# Shaping a nanobody against a bacterial mRNA interferase

The target, a bacterial mRNA interferase: MRGSLVTIAMQGDFGKPRPALIIQANQFSEHTSVTVLPITSTLVPAPLLRITLQPDSKNGLQKTSQVMIDKIMTVRCEKVSTAFGSIHADKMVEIERCLAVFLGIVK

The starting nanobody: EVQLVESGGGLVQAGGSLRLSCAASGFTVSTAWTGWYRQAPGKQRVVVASIATERNIKYANSVKGRFTISRDNAKNTVYLQMNSLKPEDTAVYYCARIPFEDYPDDDSWGQGTQVTVSS

Folding the sequences together gives this model.
């Protein structure tokens, strides 16, 4: 579950799926909500706030994409799809480090 | 290669039923958002129904209570059950994989299947 790439449903009418990375620890997988980082193909040069993912068969992305460190969101589980891919472990470590800096957990 | 092939269209009298099928290849229907759209003669293509998960299904107001979208993950196929059909439901019906937000030009469409409802 943690490290899975999923889509989330935003509120409203016929919207488009938002791809997202699950960052919630697996010990909380029974919780009724899931905490994620959204993903976009709109690239911005902000290396501590945007982590670039290149498309590959494991992550299931079709374009160069960025994980948005500063846009943490929590959604109800029924708004989350089955995973379409998973992130590589080394990239997850990079994301975790940036997240810890963003949240002020580390200096 | 993403492909979607619609089938099950035809001529039916008002009040009747049809079941449309959309056979998908090149992607897995259980992990994607898919939807049914229709285009009546001289009109724009409009959304009819979408399925993201079994618990996240949406319908256009004009078809609520009459149409049901579903999928069979083992067959990688999406269905549209159309009941209580009306002449205004006459259109070419398309199946599509719905692209991600902020990912332009990532949609895929089938060739469509004609549904004609006579009075």
């Amino acid at each position: 579950m943690r490290g899975s790439l999923v889509t989330i449903a935003m509120q409203g009418d016929f919207g488009k799926p938002r791809p997202a990375l699950i960052i919630q620890a697996n010990q909380f997988s029974e919780h009724t909500s899931v905490t994620v980082l959204p993903i976009t193909s709109t690239l911005v040069p902000a290396p501590l706030l945007r982590i670039t993912l290149q498309p590959d068969s494991k992550n299931g992305l079709q374009k160069t994409s960025q994980v948005m460190i500063d846009k943490i969101m929590t959604v109800r589980c029924e708004k989350v799809s089955t995973a379409f891919g998973s992130i590589h472990a080394d990239k997850m470590v990079e994301i975790e480090r940036c997240l810890a800096v963003f949240l002020g957990i580390v200096k | 290669e993403v492909q979607l092939v619609e089938s099950g269209g035809g001529l039916v009298q008002a009040g009747g039923s049809l079941r449309l099928s959309c056979a998908a290849s090149g992607f897995t229907v259980s992990t994607a958002w898919t939807g049914w759209y229709r285009q009546a003669p001289g009109k724009q293509r409009v959304v009819v129904a979408s399925i993201a998960t079994e618990r996240n299904i949406k319908y256009a107001n004009s078809v609520k209570g009459r149409f049901t979208i579903s999928r069979d993950n083992a067959k990688n196929t999406v269905y549209l059950q159309m009941n209580s059909l009306k002449p205004e439901d006459t259109a070419v019906y398309y199946c599509a994989r719905i692209p991600f937000e902020d990912y332009p030009d990532d949609d895929s469409w089938g060739q469509g299947t004609q549904v004609t409802v006579s009075s």

The site centred on a target loop running from Gly12 to Pro17 and continuing into a strand at Arg18 and Pro19. Target Thr40, Ser41, Lys63 and Ser65 formed one flank, and Thr7 and the stretch from Glu78 to Phe84 formed another. Both chains are numbered sequentially, with no antibody numbering scheme.

Every verdict on binding, like every structure, came from a prediction rather than a measurement. A script chose the mutations, and each variant was built from and compared with the best design so far, which I'll call the working design.

## Around the target's Pro17 and Pro19

We begin with W33T+K58I+F100S, which came out far behind in the prediction. Binder Trp33, in CDR1, had hydrogen-bonded to target Thr7 and rested against Ala9, Lys16 and Pro17. In CDR3, Phe100 had covered target Pro17 and Pro19, and in CDR2, Lys58 had reached target Gly12 through Phe14. The variant could not be placed reliably. Trading two aromatic side chains for small polar ones probably removed too much buried surface.

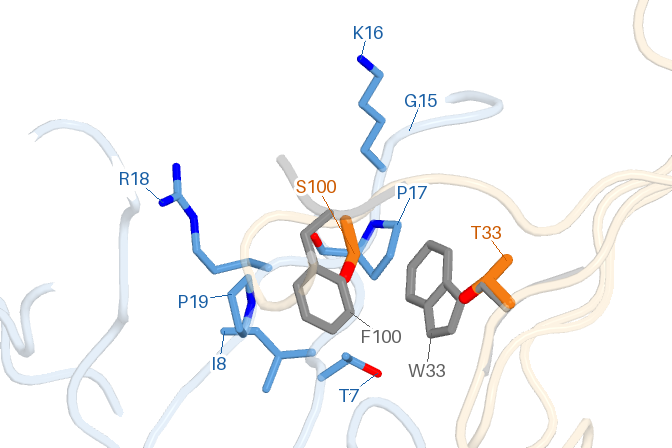
W33T and F100S, laid onto the earlier pose near target Thr7, Pro17 and Pro19, with old side chains gray, new ones orange and target residues blue. Only one of the repeated predictions is pictured each time, with dashes for its possible hydrogen bonds; the discussion ignores those that don't recur across predictions.

S50I+I98V+Y103W was predicted to improve binding, and it became the working design. In CDR3, Trp103 gave up the tyrosine's hydrogen bond to target Ser65 but extended its packing to Ile39, while Val98 kept target Pro17 and let go of Lys16. In CDR2, Ile50 only grazed target Phe14. Hydrogen bonds shifted elsewhere too: binder Thr31 took over from Trp33 at target Thr7, and binder Thr53 found the backbone of target Glu78. No one mutation could claim the gain.

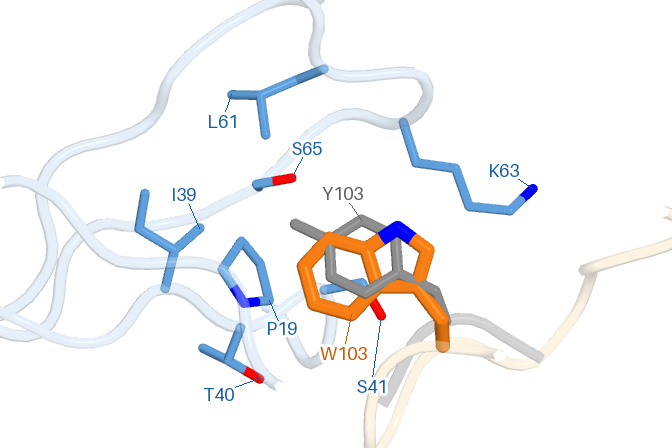
Y103W among target Pro19, Ile39, Thr40, Lys63 and Ser65.

With R55T+F100M, the prediction was for greatly diminished binding. Arg55, in CDR2, had formed a salt bridge with target Glu78, and binder Phe100 had lain across target Thr7 and Pro17 through Pro19. No dependable pose emerged. Threonine carries no charge and methionine lacks a flat ring to lay against proline, so either change may have been costly.

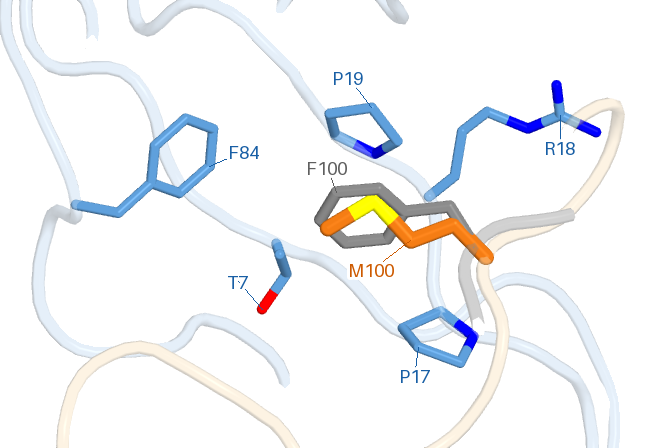
F100M beside target Thr7, Pro17, Arg18 and Pro19.

W33E+W103G was predicted to impair binding severely. Binder Trp33 had covered the target's central loop, and Trp103 the patch around target Pro19 and Thr40. With a carboxylate in place of one ring and no side chain in place of the other, both surfaces presumably lost their cover, and the binder's position became uncertain.

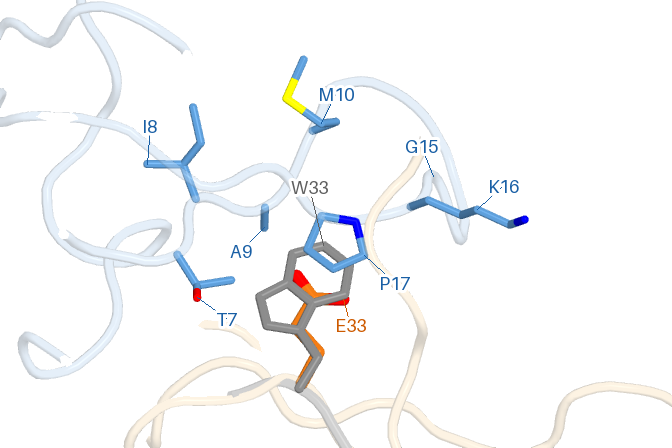
W33E near target Thr7, Ala9, Lys16 and Pro17.

The pair T31S+W103Y came out ahead in the prediction and was carried forward. The restored binder Tyr103 again hydrogen-bonded to target Ser65. In CDR1, Ser31 kept its backbone hydrogen bonds with target Thr7 and Ser81 and added one with Thr82, which binder Ser30 now also engaged. Losing threonine's methyl may have let CDR1 settle closer, though the returning tyrosine hydroxyl could equally have helped.

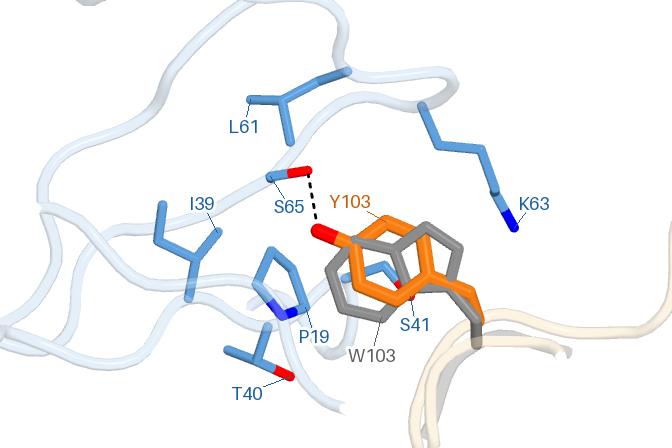
W103Y with target Pro19, Thr40, Ser41, Lys63 and Ser65.

## CDR2 and the middle of CDR3

K58L+P99W fell far behind in the prediction. Binder Lys58 had leaned on target Phe14, while Pro99 had only brushed target Pro17. There was no trustworthy pose to inspect. Proline restricts the backbone, so a bulky tryptophan might have reshaped CDR3, but its effect could not be separated from the loss of the lysine.

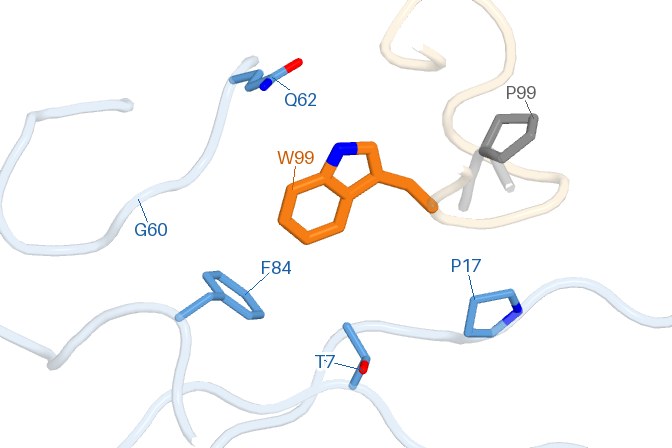
P99W near target Thr7, Pro17, Gln62 and Phe84.

Next came T53E+D102W, predicted to diminish binding sharply. Binder Asp102 had occupied a polar spot, pairing with target Arg18 and hydrogen-bonding with Thr40 and Ser41. Binder Thr53 had bonded to the backbone of target Glu78. The complex was not confidently modelled. Tryptophan may have been too large for that spot, and the new glutamate may have been repelled by Glu78.

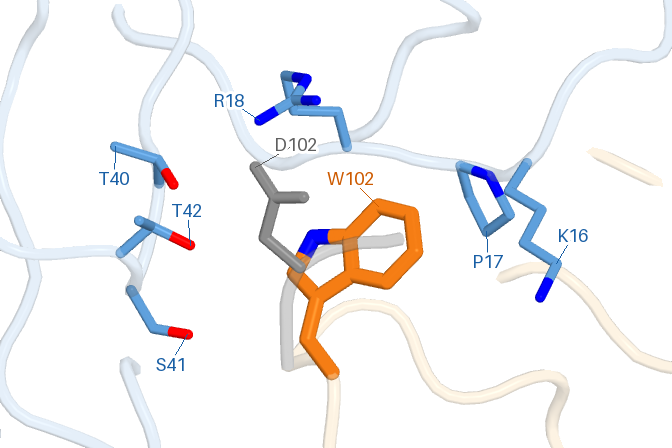
D102W, laid onto the earlier pose beside target Arg18, Thr40 and Ser41.

For K58V+E101D, predicted binding was heavily impaired. Binder Asp101 kept what the glutamate had offered: contact with target Lys16, a backbone-to-backbone hydrogen bond with Pro17 and a salt bridge with Arg18. Binder Val58, however, no longer reached target Phe14. That suggested a role for lysine's long aliphatic stem, although the contacts hardly explained so large a drop.

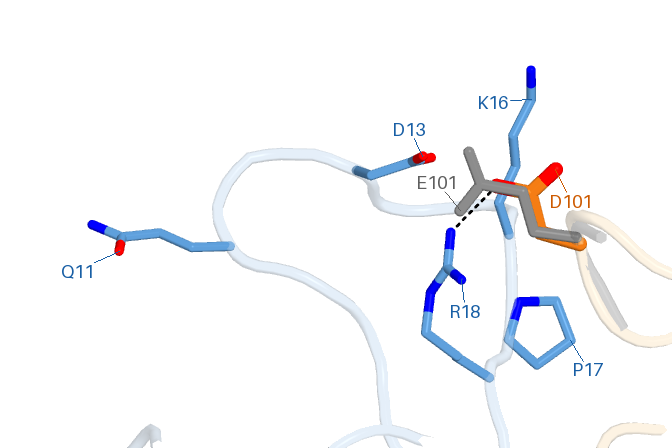
E101D alongside target Lys16, Pro17 and Arg18.

The variant E101R+Y103G came out a long way behind in the prediction. Binder Arg101 held the backbone bond to target Pro17, but it set a positive charge near Arg18, where there had been a salt bridge. Binder Gly103 barely met target Ser41, whereas the tyrosine had spanned Pro19, Thr40, Lys63 and Ser65 as well. Repulsion and lost packing plausibly both contributed.

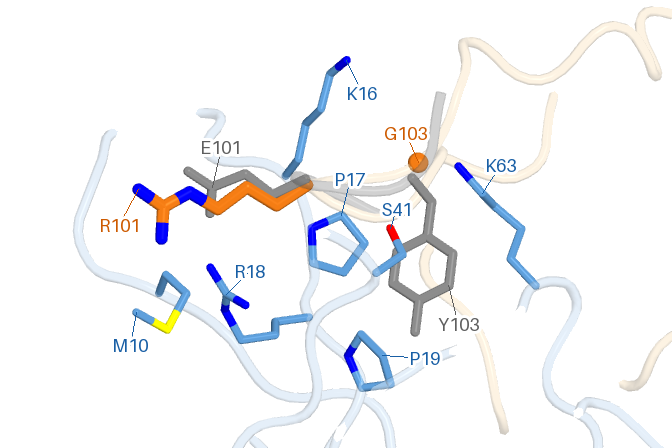
E101R and Y103G with target Pro17, Arg18, Pro19, Ser41 and Lys63.

## The target's Phe14 loop and its surroundings

S31T+A52Y+D105V was predicted to diminish binding greatly. Binder Ser31 had bonded with target Thr7, Ser81 and Thr82, while neither Ala52 in CDR2 nor Asp105 in CDR3 had a steady partner. The variant found no reliable placement, and the old contacts said little about why. One possibility was that a tyrosine at 52 lacked room among the binder's existing side chains.

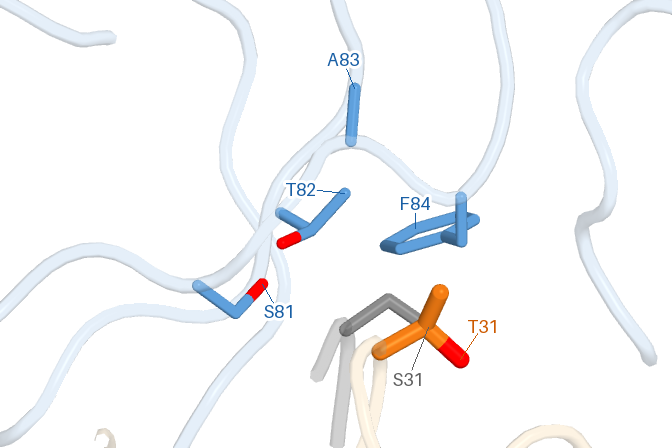
S31T next to target Ser81, Thr82, Ala83 and Phe84.

The prediction put K58W+Y103K far behind the working design. Binder Tyr103 had packed against target Lys63, so a lysine there would both remove the ring and bring like charges together. Tryptophan at binder position 58 also replaced a slender contact with target Phe14 by a bulky group. Without a confident structure, both explanations remained guesses.

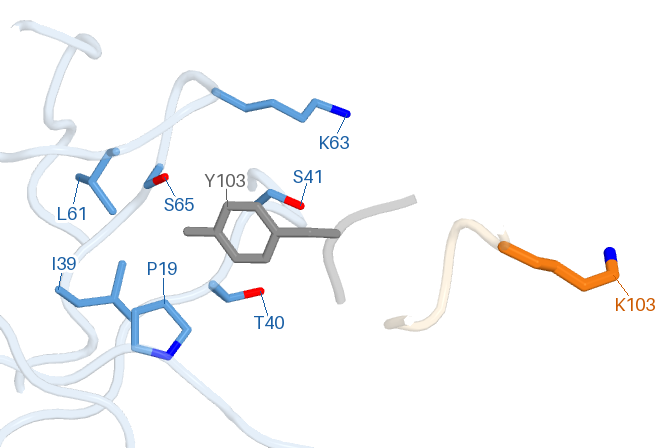
Y103K, laid onto the earlier pose among target Pro19, Thr40, Lys63 and Ser65.

K58W+D102L was predicted to impair binding badly, and its pose was unresolved. Leucine is close to aspartate in shape, but its side chain could offer no polar bonds to target Arg18 or Thr40. Because this variant shared K58W with the previous one, disruption beside target Phe14 was also a candidate.

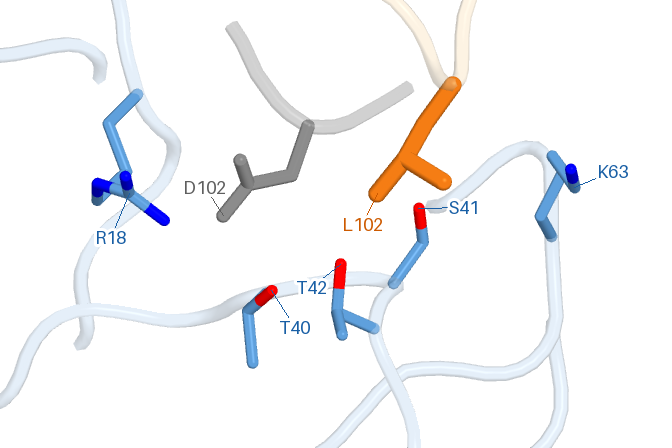
D102L, laid onto the earlier pose near target Arg18, Thr40 and Ser41.

Under W33G+P99F+D105Q, predicted binding diminished steeply. Binder Trp33 had covered target Thr7, Ala9 and Phe14 through Pro17, whereas binder Pro99 and Asp105 had made little or no contact. No convincing complex formed. Glycine probably left the target loop uncovered, and replacing the proline may have disturbed CDR3.

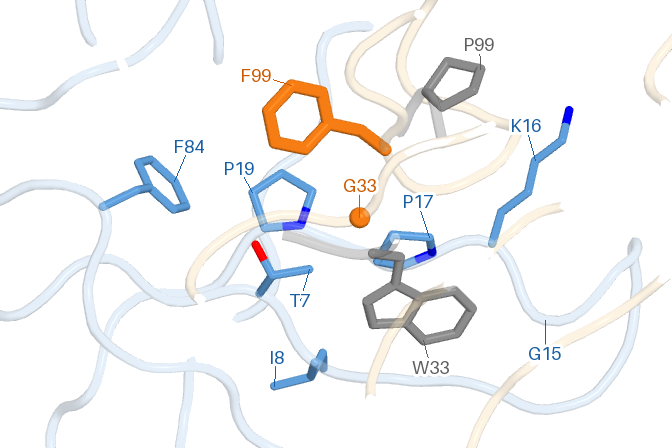
W33G and P99F around target Thr7, Gly15, Lys16 and Pro17.

Then came W33A+A52Y, which was predicted to boost binding and became the working design. Binder Ala33 retained only target Pro17, but Tyr52 now packed against target Ala9, Phe14 and Pro17 and hydrogen-bonded to the backbone of Gly15. Framework Val47 also gained contact with target Phe14, although binder Ser31 lost its bonds with target Ser81 and Thr82.

Recall that removing Trp33 and adding Tyr52 had each appeared separately in variants that fell far behind. Those carried other mutations too, but the likely reading was that these two changes depended on each other: alanine made room, and tyrosine covered the same loop from CDR2.

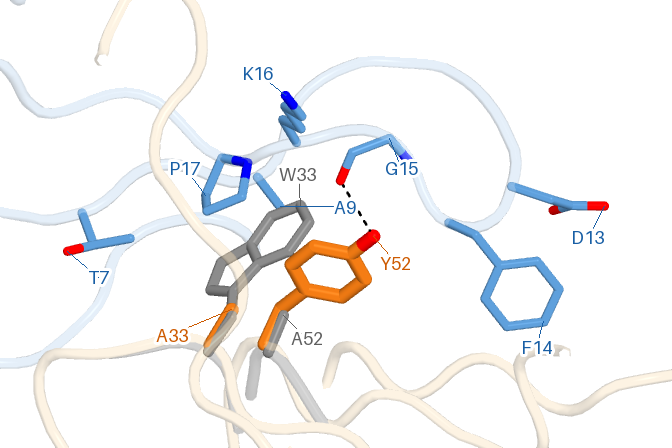
W33A and A52Y facing target Ala9, Phe14, Gly15 and Pro17.

## The flanks near target Thr40 and Thr82

Y59F+D102N left predicted binding about the same and was not kept. Position 59, in CDR2, only skimmed target Phe14 with either ring. Binder Asn102 preserved the backbone hydrogen bond with target Ser41 but lost the contacts with Arg18 and Thr40, while binder Arg97 gained a hydrogen bond to target Gln62. The salt bridge therefore looked dispensable when the replacement stayed small and polar, perhaps helped by that new bond.

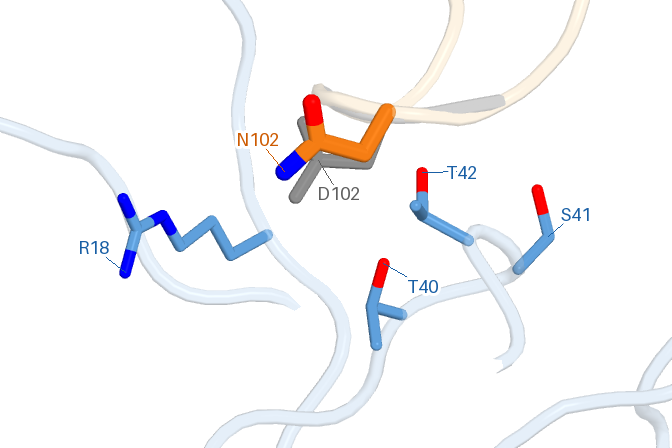
D102N beside target Arg18, Thr40, Ser41 and Thr42.

T53N+Y103G landed far behind in the prediction. Binder Asn53 still bonded to the backbone of target Glu78, though it lost Lys79. Binder Gly103 gave up nearly all of the tyrosine's contacts, and binder Tyr52 and Phe100 slipped from target Pro17 and Arg18, respectively. The missing ring at 103 seemed the likelier cause.

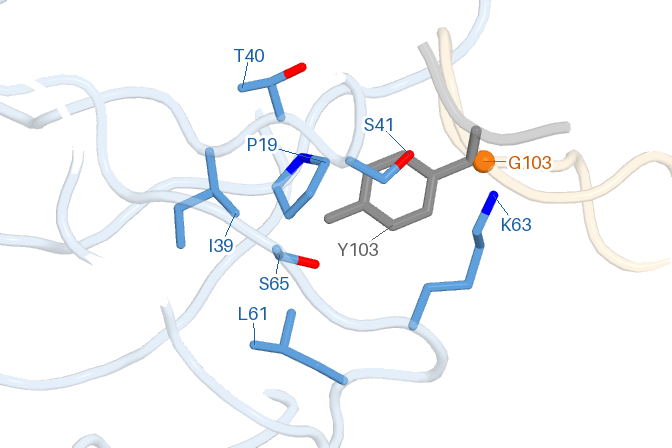
Y103G amid target Pro19, Thr40, Ser41, Lys63 and Ser65.

The combination S30D+T53R was predicted to impair binding strongly. Binder Arg53 left target Glu78 and Lys79 for Ser81 through Phe84, where it made new hydrogen bonds. Meanwhile, binder Asp30 lost the serine's hold on target Thr82, and binder Ser31 came away from target Thr7 and Phe84. The long arginine may have displaced CDR1, so that its new contacts cost more than they brought.

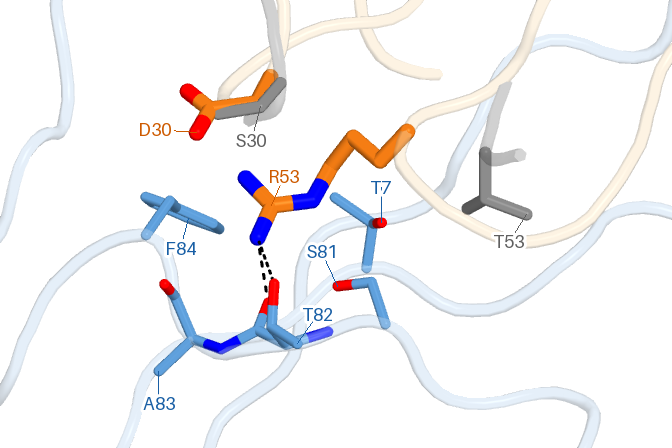
T53R and S30D near target Thr7 and Ser81 through Phe84, with the old binder laid onto the new pose.

With S31Y+F100Y+P104E, the design came out behind in the prediction. Binder Tyr31 spread over target Thr82 through Phe84, and binder Tyr100 added a hydrogen bond to target Thr7. Yet Glu104, in CDR3, scarcely reached target Lys63, where the proline had packed, and formed no salt bridge. Binder Ser30 also lost a hydrogen bond to target Thr82, and binder Tyr52 lost target Pro17. The losses apparently outweighed the gains.

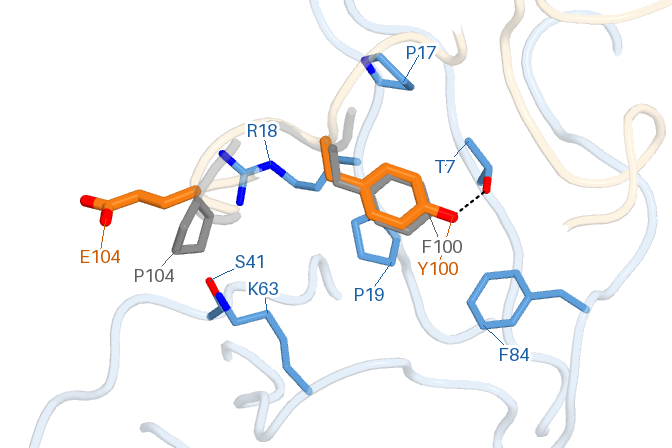
F100Y and P104E with target Thr7, Pro17, Pro19 and Lys63.

E101G+Y103D was predicted to diminish binding. Binder Gly101 kept the backbone bond with target Pro17 but lost its packing against Lys16 and Arg18. Binder Asp103 exchanged the ring's contacts for a salt bridge with target Lys63 and hydrogen bonds with Ser41 and Lys16. These polar contacts may have partly compensated, since the drop was milder than in the variants with glycine or lysine at 103.

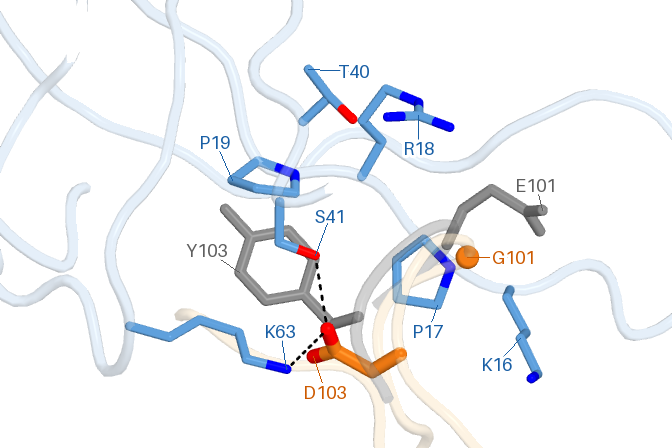
Y103D and E101G among target Lys16, Pro17, Arg18, Ser41 and Lys63.

## The whole interface

The best design overall was the one produced by W33A+A52Y. It carried T31S+W33A+S50I+A52Y+I98V relative to the start, came out far ahead of it in the prediction, and had a confidently modelled interface.

Its sequence: EVQLVESGGGLVQAGGSLRLSCAASGFTVSSAATGWYRQAPGKQRVVVAIIYTERNIKYANSVKGRFTISRDNAKNTVYLQMNSLKPEDTAVYYCARVPFEDYPDDDSWGQGTQVTVSS

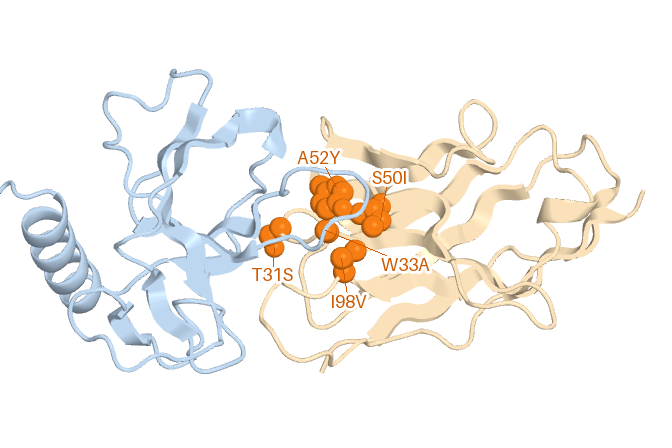
The whole final complex, with the target pale blue, the binder pale orange and the side chains that differ from the start as orange spheres.

So what did this target want from a binder? The predictions favored aromatic cover in three places: binder Tyr52 on the target's Phe14 loop, with a small residue at 33 apparently making room; Phe100 across target Pro17 and Pro19; and Tyr103 between target Pro19 and Lys63, bonded to Ser65. Tryptophan also appeared workable at 103.

Around those rings, they favored serines at binder positions 30 and 31 near target Thr82, a compact Thr53 by target Glu78, and the long Lys58 against target Phe14. Beside target Arg18, they favored glutamate at binder position 101 and a small polar residue, aspartate or asparagine, at 102.

Since every variant combined mutations, the cautions remained inferences. The predictions ran against removing a ring without replacing its cover, placing positive charge beside target Arg18 or Lys63, and putting bulky side chains at binder positions 53, 99 or 102.